# Substitutions in a minibinder against a winged helix-turn-helix regulator

The target was a winged helix-turn-helix transcriptional regulator from Actinomycetes.

Target sequence: MNDENPQLAPYAAVSLIFSALSNPARSAIVHRLTESPCYVGELVEHLELSQPLVSQHLKVLRQANLVQAVRHGRQSRYQLMDEHVTHLFLDALHHTHEHAAQDREEELHDDDSVES

Starting binder sequence: SPLEEMKEMFQIFYAMFERLVELAEKSGSPEIEELAEELSDAIADIEIFVNRLAAAVRFGGRRISEDDLERFEKYARKFLKKVIKIIRELEKQ

The predicted pose of the binder on its target:
């Protein structure tokens, strides 16, 4: 049994957050939820993914504490867990947009193409 | 390594899940679509388990135990039982 490395143990929970977001469909779900809470059917329609796929992603996101389900009548609405998730995701998104603009300018000097 | 094998098996299971979801939607059967939701729940449990174990190994200094292997097998068996069930219902179409 490997002993725990006490200096790295606090970062396991953060690692789980990024593992959950590493899937593009889950990132798209989180992005949509930054705008407003959604029922599953609205996510299915918006993302053009099947309901079982969206349900699977929502369970992974919920277990990572990125989203929560709130019951409204017979169905649940999903929303981001808190404003920290909103800020984290939007900051990451804005960061990629800034660097994509830089990559586009540098593309004229590089044979390798990078598409986003 | 056992973790790498679990990740590879998960990828195979996920591909099976995606295909069966597609077939369930084409069936038009509410009963089969409900089975696809059960499959969704089971595959999510595998992913959550593998992710938590990987984080514990990589950042927590943990080694994979026989208990970890047995737990993975239990999740995999639960998923595969649901796969068999949905295939049998699809064959009735």
């Amino acid at each position: 049994m490997n002993d725990e490395n006490p200096q790295l143990a606090p970062y396991a929970a953060v690692s789980l957050i990024f593992s959950a977001l590493s899937n593009p469909a889950r990132s798209a779900i989180v992005h949509r939820l930054t705008e407003s809470p959604c029922y599953v059917g609205e996510l299915v329609e918006h993302l053009e993914l099947s309901q079982p796929l969206v349900s699977q992603h929502l369970k992974v996101l919920r277990q990572a504490n990125l989203v929560q389900a709130v019951r409204h009548g017979r169905q649940s609405r999903y929303q981001l867990m808190d404003e920290h998730v909103t800020h984290l995701f939007l900051d990451a998104l804005h960061h990629t947009h800034e660097h994509a603009a830089q990559d586009r300018e540098e593309e004229l000097h590089d044979d390798d193409s990078v598409e986003s | 390594s056992p973790l790498e094998e679990m990740k590879e098996m998960f990828q195979i299971f996920y591909a099976m899940f995606e295909r069966l979801v597609e077939l369930a939607e084409k069936s038009g059967s509410p009963e089969i679509e409900e089975l696809a939701e059960e499959l969704s729940d089971a595959i999510a449990d595998i992913e959550i388990f593998v992710n938590r174990l990987a984080a514990a190994v990589r950042f927590g200094g943990r080694r994979i135990s026989e208990d970890d292997l047995e737990r993975f097998e239990k999740y995999a068996r639960k998923f595969l039982k649901k796969v068999i069930k949905i295939i049998r219902e699809l064959e009735k179409q």

All structures and effects came from predicting the complexes and comparing their computed interfaces, and none was measured.

## Glu47Ala and Gly61Asp

In the binder's second helix, Glu47 formed a salt bridge with target Arg26, hydrogen-bonded to Gln56 and rested against Val60. Binder Gly61, in a loop, grazed the target's N-terminus.

The variant was strongly disfavored by the calculation and could not be placed reliably on the target. Losing the carboxylate that paired with Arg26 was a plausible cause, although the loop substitution may have contributed.

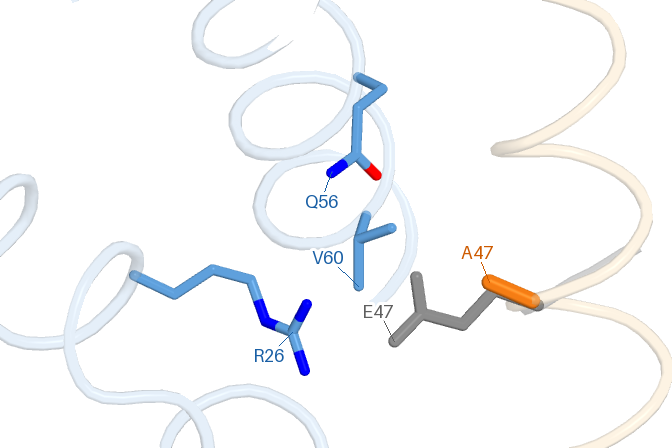
Glu47Ala, with the old side chain in gray, the new one in orange and target Arg26, Gln56 and Val60 in blue. Only one of the repeated predictions is pictured each time, with dashes for its possible hydrogen bonds; the description keeps to bonds found in a majority of the models.

## Ile43Ser, Ile48Leu and Arg52Leu

Along the binder's second helix, Ile43 touched target Gln56, Ile48 lay against target Lys59, Val60 and Gln63, and Arg52 met target Leu16 while hydrogen-bonding to Gln63.

Computed binding went down sharply. Ser43 only brushed Gln56, Leu48 lost Lys59, and Leu52 kept Leu16 but gave up the hydrogen bond. Binder Tyr14 also lost Gln56, so several small losses probably added up.

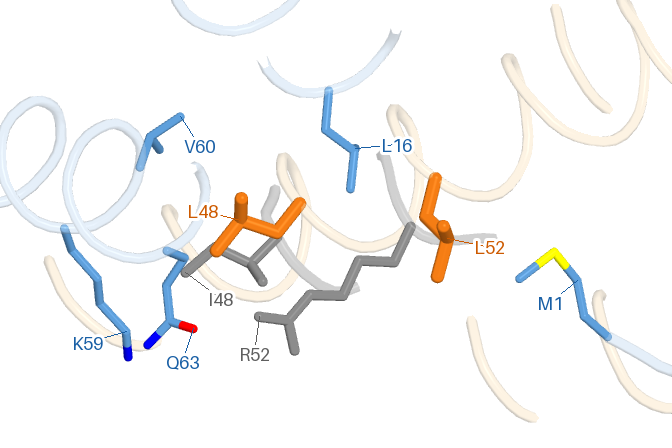
Ile48Leu and Arg52Leu beside target Leu16, Lys59, Val60 and Gln63.

## Phe17Leu and Arg62Gly

Phe17, in the binder's first helix, spanned target Pro52, Leu53 and Gln56, while binder loop residue Arg62 hardly reached target Asp3.

This variant was a much poorer predicted binder. Leu17 retained only Leu53, and binder Tyr14 and Ser40 lost their hydrogen bonds to Gln56. New contacts elsewhere did not compensate, suggesting that this patch needed the breadth of an aromatic ring.

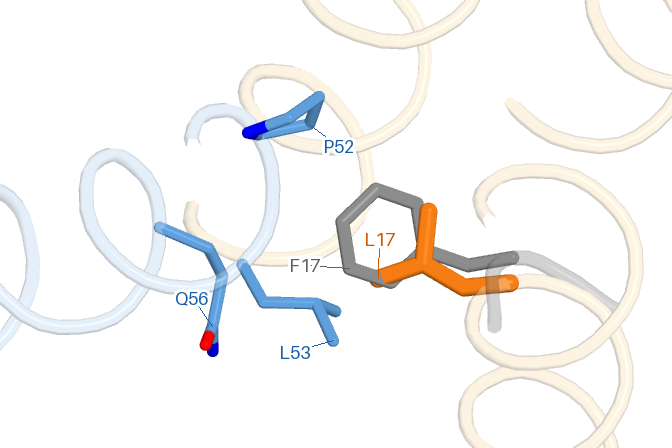
Phe17Leu with target Pro52, Leu53 and Gln56.

## Val21Ser and Arg63His

Val21, also in the binder's first helix, sat against target Pro52. Binder Arg63, in the loop, had no consistent partner.

The pair was far inferior by the score. Ser21 still touched Pro52, but binder Glu37 lost that proline and binder Glu47 lost target Val60. A small polar side chain may have supported the nonpolar proline ring less well than valine.

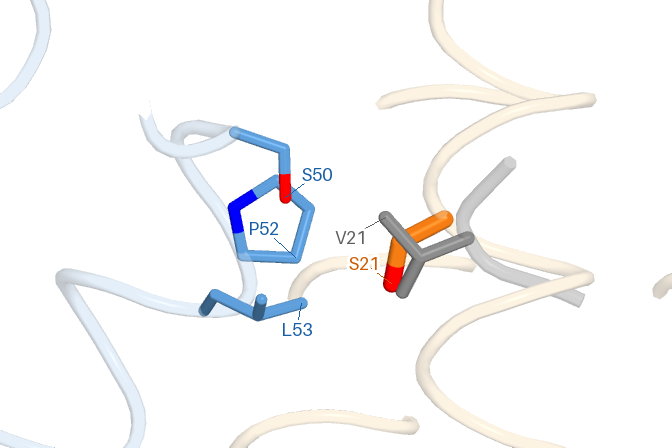
Val21Ser near target Ser50, Pro52 and Leu53.

## Glu47Thr and Phe59Ile

Binder Glu47 linked target Arg26 and Gln56. Phe59, near the end of the same binder helix, covered target Leu8, Ala12 and Ser15 and shared a backbone hydrogen bond with Ala9.

The calculation disfavored the variant. Thr47 touched only target Val60, and Ile59 only Leu8 and Ala12. Threonine, short and uncharged, probably could not replace glutamate's polar interactions, though the two substitutions were not separated.

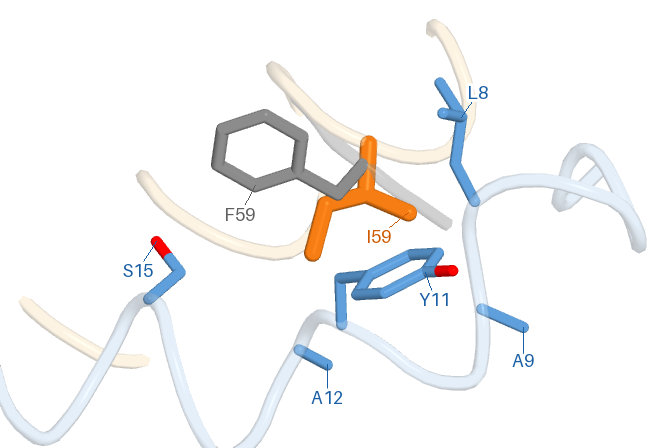
Phe59Ile facing target Leu8, Ala9, Ala12 and Ser15.

## Ala44Arg and Ile48Val

Midway along the binder's second helix, Ala44 nestled against target Gln56 and Lys59. One turn later, Ile48 contacted target Lys59, Val60 and Gln63.

Computed binding fell steeply, and no dependable binding arrangement emerged. Arginine may have crowded a space suited to a methyl group while bringing positive charge close to Lys59. Valine also offered less nonpolar surface than isoleucine.

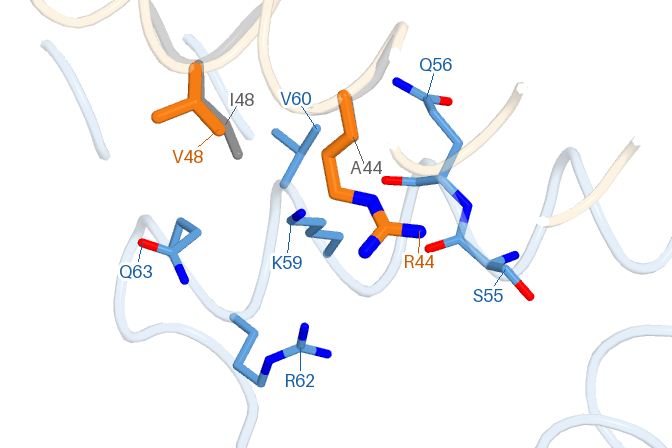
Ala44Arg and Ile48Val, laid onto the parent's pose, with target Gln56, Lys59, Val60 and Gln63.

## Ser40Gln and Gly61Arg

Ser40, in the binder's second helix, hydrogen-bonded to the target backbone at Pro52 and Gln56. Binder Gly61 skimmed target residues Asn2 through Asn5.

The result was a far poorer predicted binder whose position on the target was uncertain. Because serine lay so close to the target's main chain, there was probably little room for glutamine.

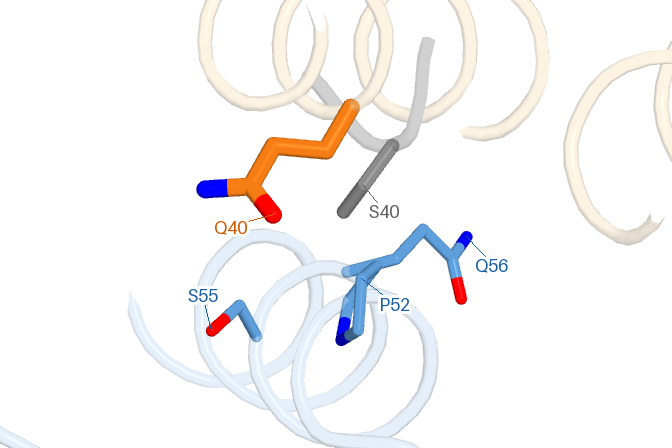
Ser40Gln with target Pro52, Ser55 and Gln56.

## Glu25Lys, Ile48Lys and Ala55Ser

Glu25, in the binder's first helix, touched target Ser50. In its second helix, Ile48 met target Lys59, Val60 and Gln63, and Ala55 met target Leu16.

The combination was heavily disfavored by the calculation. With no trustworthy complex to inspect, one possible explanation was that polar groups had replaced hydrophobic contacts, with binder Lys48 also repelling target Lys59.

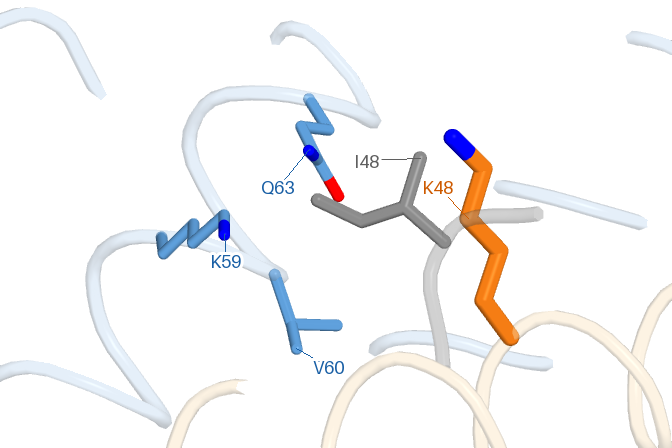
Ile48Lys beside target Lys59, Val60 and Gln63.

## Glu25Ser, Ser40Val and Arg63Lys

Binder Glu25 leaned on target Ser50, binder Ser40 tucked against target Pro52 and Gln56, and binder Arg63 made no lasting contact.

By the score, this variant was greatly inferior, and its placement was unresolved. Branched valine, like glutamine earlier, may have been too bulky at position 40, although neither was tested alone.

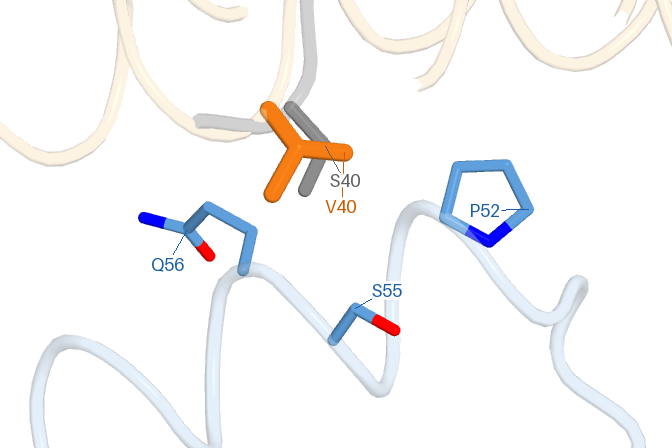
Ser40Val near target Pro52, Ser55 and Gln56.

## Ala36Gln and Phe59Leu

Toward opposite ends of the binder's second helix, Ala36 touched target Pro52 and Phe59 covered target Leu8, Ala12 and Ser15.

Computed binding went down. Leu59 kept only Leu8 and Ala12. Gln36 still reached Pro52, but its neighbor Glu37 lost target Gln51, Pro52 and Ser55, suggesting that the larger side chain disturbed the local fit.

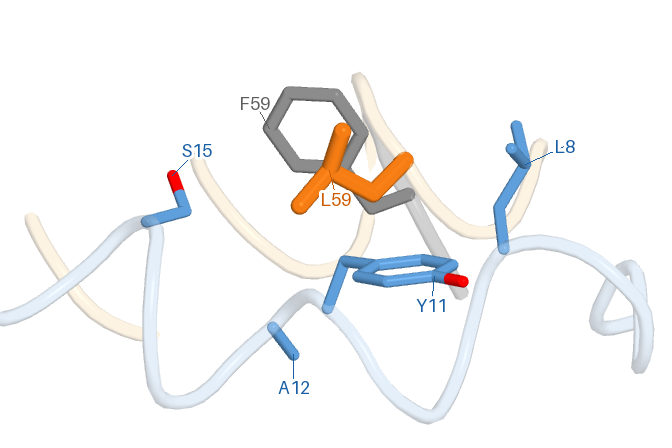
Phe59Leu with target Leu8, Tyr11, Ala12 and Ser15.

## Arg52Gly, Phe59Tyr and Arg62Lys

Binder Arg52 bridged target Leu16 and Gln63, binder Phe59 lay across target Leu8, Ala12 and Ser15, and binder Arg62 grazed target Asp3.

The calculation strongly disfavored these substitutions. Gly52 scarcely reached Leu16, Tyr59 held only Ser15, and Lys62 brushed target Asn2. Glycine removed the bridging side chain and may have loosened the helix, while tyrosine's hydroxyl perhaps suited the largely nonpolar patch poorly.

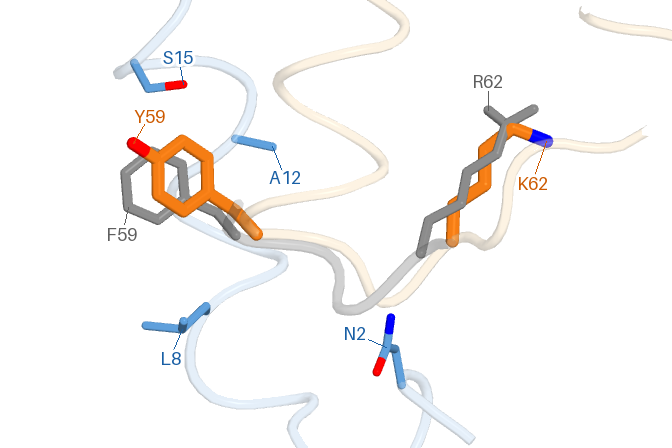
Phe59Tyr and Arg62Lys with target Asn2, Leu8, Ala12 and Ser15.

## Glu37Ser, Asp45Tyr and Arg63Met

In the binder's second helix, Glu37 hydrogen-bonded to target Gln51 and Ser55 and touched Pro52, while Asp45 formed a salt bridge with target Lys59. Binder Arg63 had no regular partner.

This was a much poorer predicted binder. None of the new residues engaged the target consistently, and binder Ala36 lost Pro52. Giving up both sets of interactions without replacement was the likely cost.

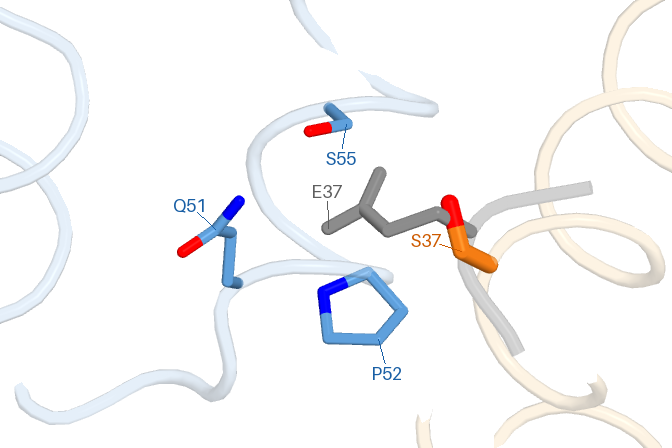
Glu37Ser beside target Gln51, Pro52 and Ser55.

## Glu47Gln and Arg62Lys

Binder Glu47 engaged target Arg26, Gln56 and Val60, whereas binder Arg62 made only glancing contact with target Asp3.

Computed binding dropped markedly. Gln47 preserved the Gln56 hydrogen bond and the Val60 contact but lost the salt bridge, and Lys62 found no stable partner. Since glutamine has nearly the shape of glutamate, the comparison pointed to the importance of the negative charge.

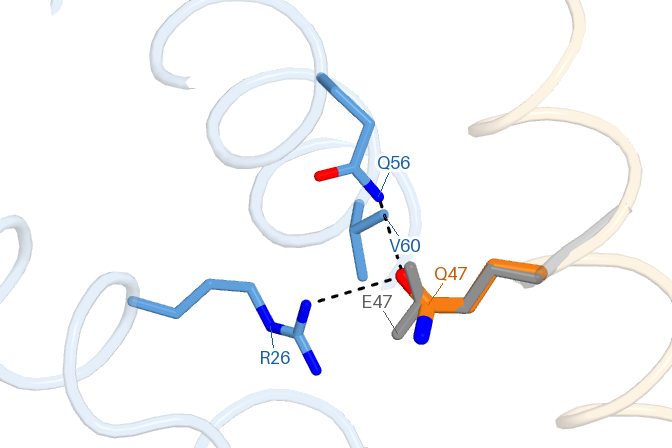
Glu47Gln with target Arg26, Gln56 and Val60.

## Tyr14Phe and Phe59Val

Tyr14, in the binder's first helix, lay against target Gln56 and hydrogen-bonded to it. Binder Phe59 contacted target Leu8, Ala9, Ala12 and Ser15.

The variant was favored by the calculation and replaced the starting design as the parent sequence. Phe14 lost the hydrogen bond but touched target Leu53 as well as Gln56, and Val59 settled against Leu8, Ala9 and Ala12. Better nonpolar packing at either site, or both, could have explained the gain.

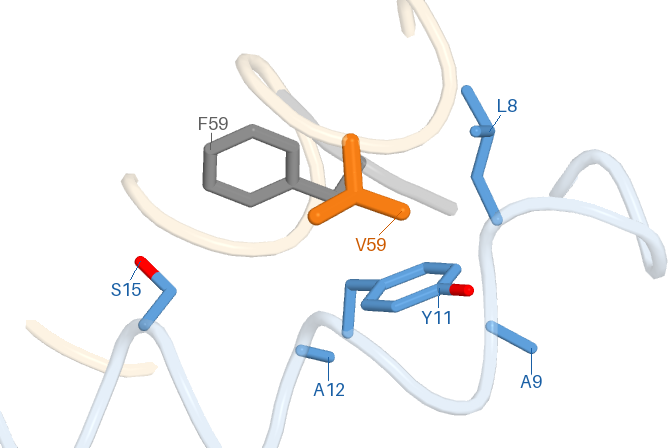
Phe59Val facing target Leu8, Ala9, Ala12 and Ser15.

## Glu47Asn and Gly60Leu

In the new parent sequence, Glu47 still engaged target Arg26, Gln56 and Val60. Gly60, at the end of the binder's second helix, just brushed target Asn5.

The variant proved far inferior by the score. Leu60 gained target Leu8, Ala9 and Ala12, but Asn47 kept only Val60, and binder Glu37 lost its hydrogen bond to target Gln51. The polar losses apparently outweighed any benefit from the added packing.

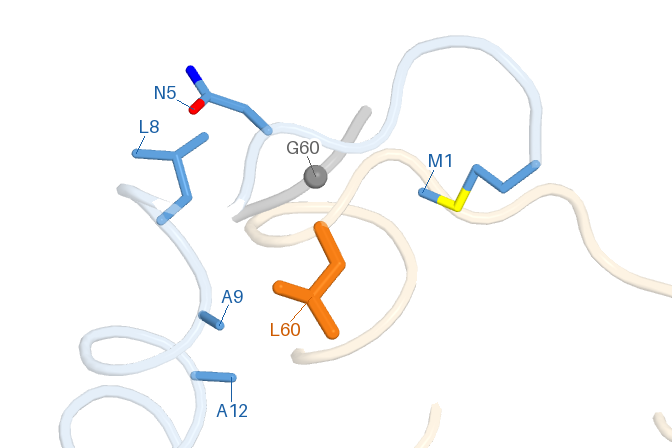
Gly60Leu near target Met1, Asn5, Leu8, Ala9 and Ala12.

## Glu37Met, Ser40Ala and Gly60Leu

Binder Glu37 hydrogen-bonded to target Gln51 and Ser55, and binder Ser40 to the target backbone at Pro52 and Gln56. Binder Gly60 lightly touched target Asn5.

Computed binding went up, and all three substitutions joined the parent sequence. Met37 lay along Gln51, Pro52 and Ser55, and Ala40 fitted against Pro52. Leu60 made a backbone hydrogen bond with Asn5 and covered target Leu8, Ala9 and Ala12, while binder Val59 let go of Leu8. Close packing seemingly made up for the lost hydrogen bonds, though no single substitution could be credited.

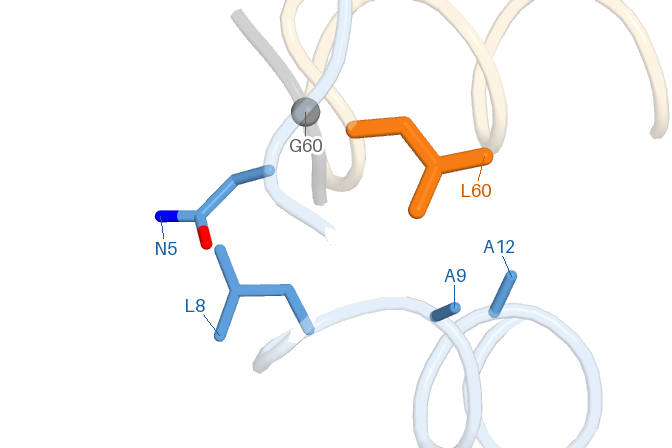
Gly60Leu with target Asn5, Leu8, Ala9 and Ala12.

## Ala36Ser, Glu47Asn and Lys81Arg

Binder Ala36 rested on target Pro52, and binder Glu47 held target Arg26, Gln56 and Val60. Lys81, in the binder's third helix, had no persistent target contact.

The variant was a poorer predicted binder than its parent. Ser36 only grazed Pro52, Asn47 again retained just Val60, and Arg81 remained unengaged. The missing salt bridge and hydrogen bond were the likeliest explanation.

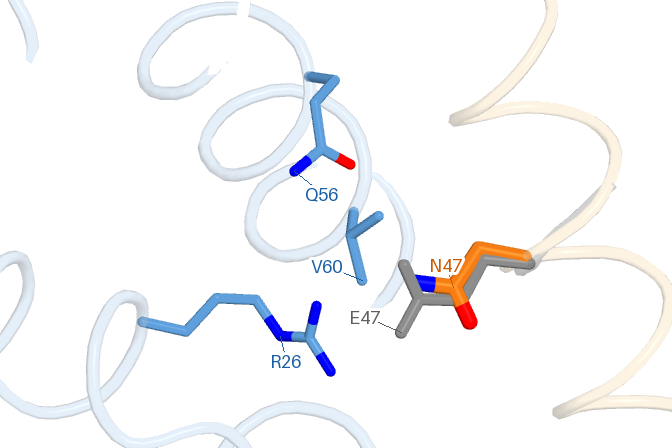
Glu47Asn beside target Arg26, Gln56 and Val60.

## Phe14Leu, Val21Leu and Ile43Gln

From the binder's first helix, Phe14 touched target Leu53 and Gln56, and Val21 touched target Pro52. From its second, Ile43 met target Gln56.

The calculation disfavored this variant by a wide margin. Leu21 added Leu53 and Gln43 kept Gln56, but Leu14 lost its hold on the target, and binder Leu60 lost its backbone bond to target Asn5. As at position 17, leucine probably lacked the reach of an aromatic ring.

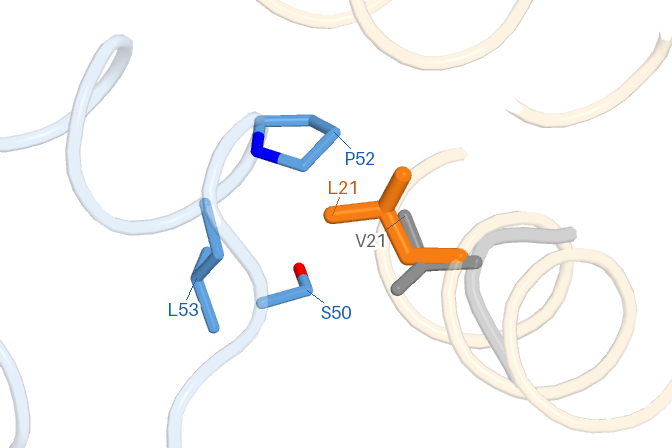
Val21Leu, with the old binder laid onto the new pose, near target Ser50, Pro52 and Leu53.

## The final design and what the predictions favored

The best design carried Tyr14Phe, Glu37Met, Ser40Ala, Phe59Val and Gly60Leu. It was a better predicted binder than the starting design, with a confidently modelled interface.

Final binder sequence: SPLEEMKEMFQIFFAMFERLVELAEKSGSPEIEELAMELADAIADIEIFVNRLAAAVRVLGRRISEDDLERFEKYARKFLKKVIKIIRELEKQ

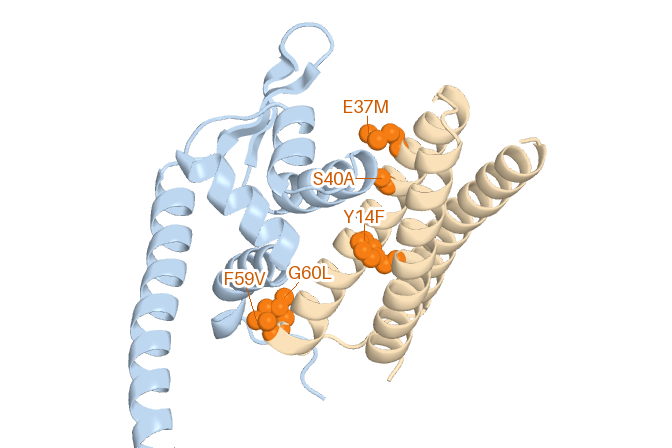
The final complex, with the target in pale blue, the binder in pale orange and side chains that differ from the start as orange spheres.

Because substitutions always came in groups, the preferences at individual positions remained inferences. The most consistent was for glutamate at binder position 47, opposite target Arg26 and Gln56: every variant with alanine, threonine, glutamine or asparagine there was disfavored.

Around target Pro52, Leu53 and Gln56, the predictions favored aromatic rings at binder positions 14 and 17, nonpolar residues at 21 and 43, a long side chain such as methionine at 37, and small residues at 36, 40 and 44. Farther along, the favored designs kept binder Asp41 and Asp45 paired with target Lys59, binder Ile48 against target Val60, and binder Arg52 and Ala55 against target Leu16. In the best design, binder Leu60 covered target Leu8, Ala9 and Ala12, with no need for a ring at position 59.

The predictions argued against removing the charge at binder position 47, crowding its small residues, trimming the rings at 14 and 17, or placing positive charge beside target Lys59.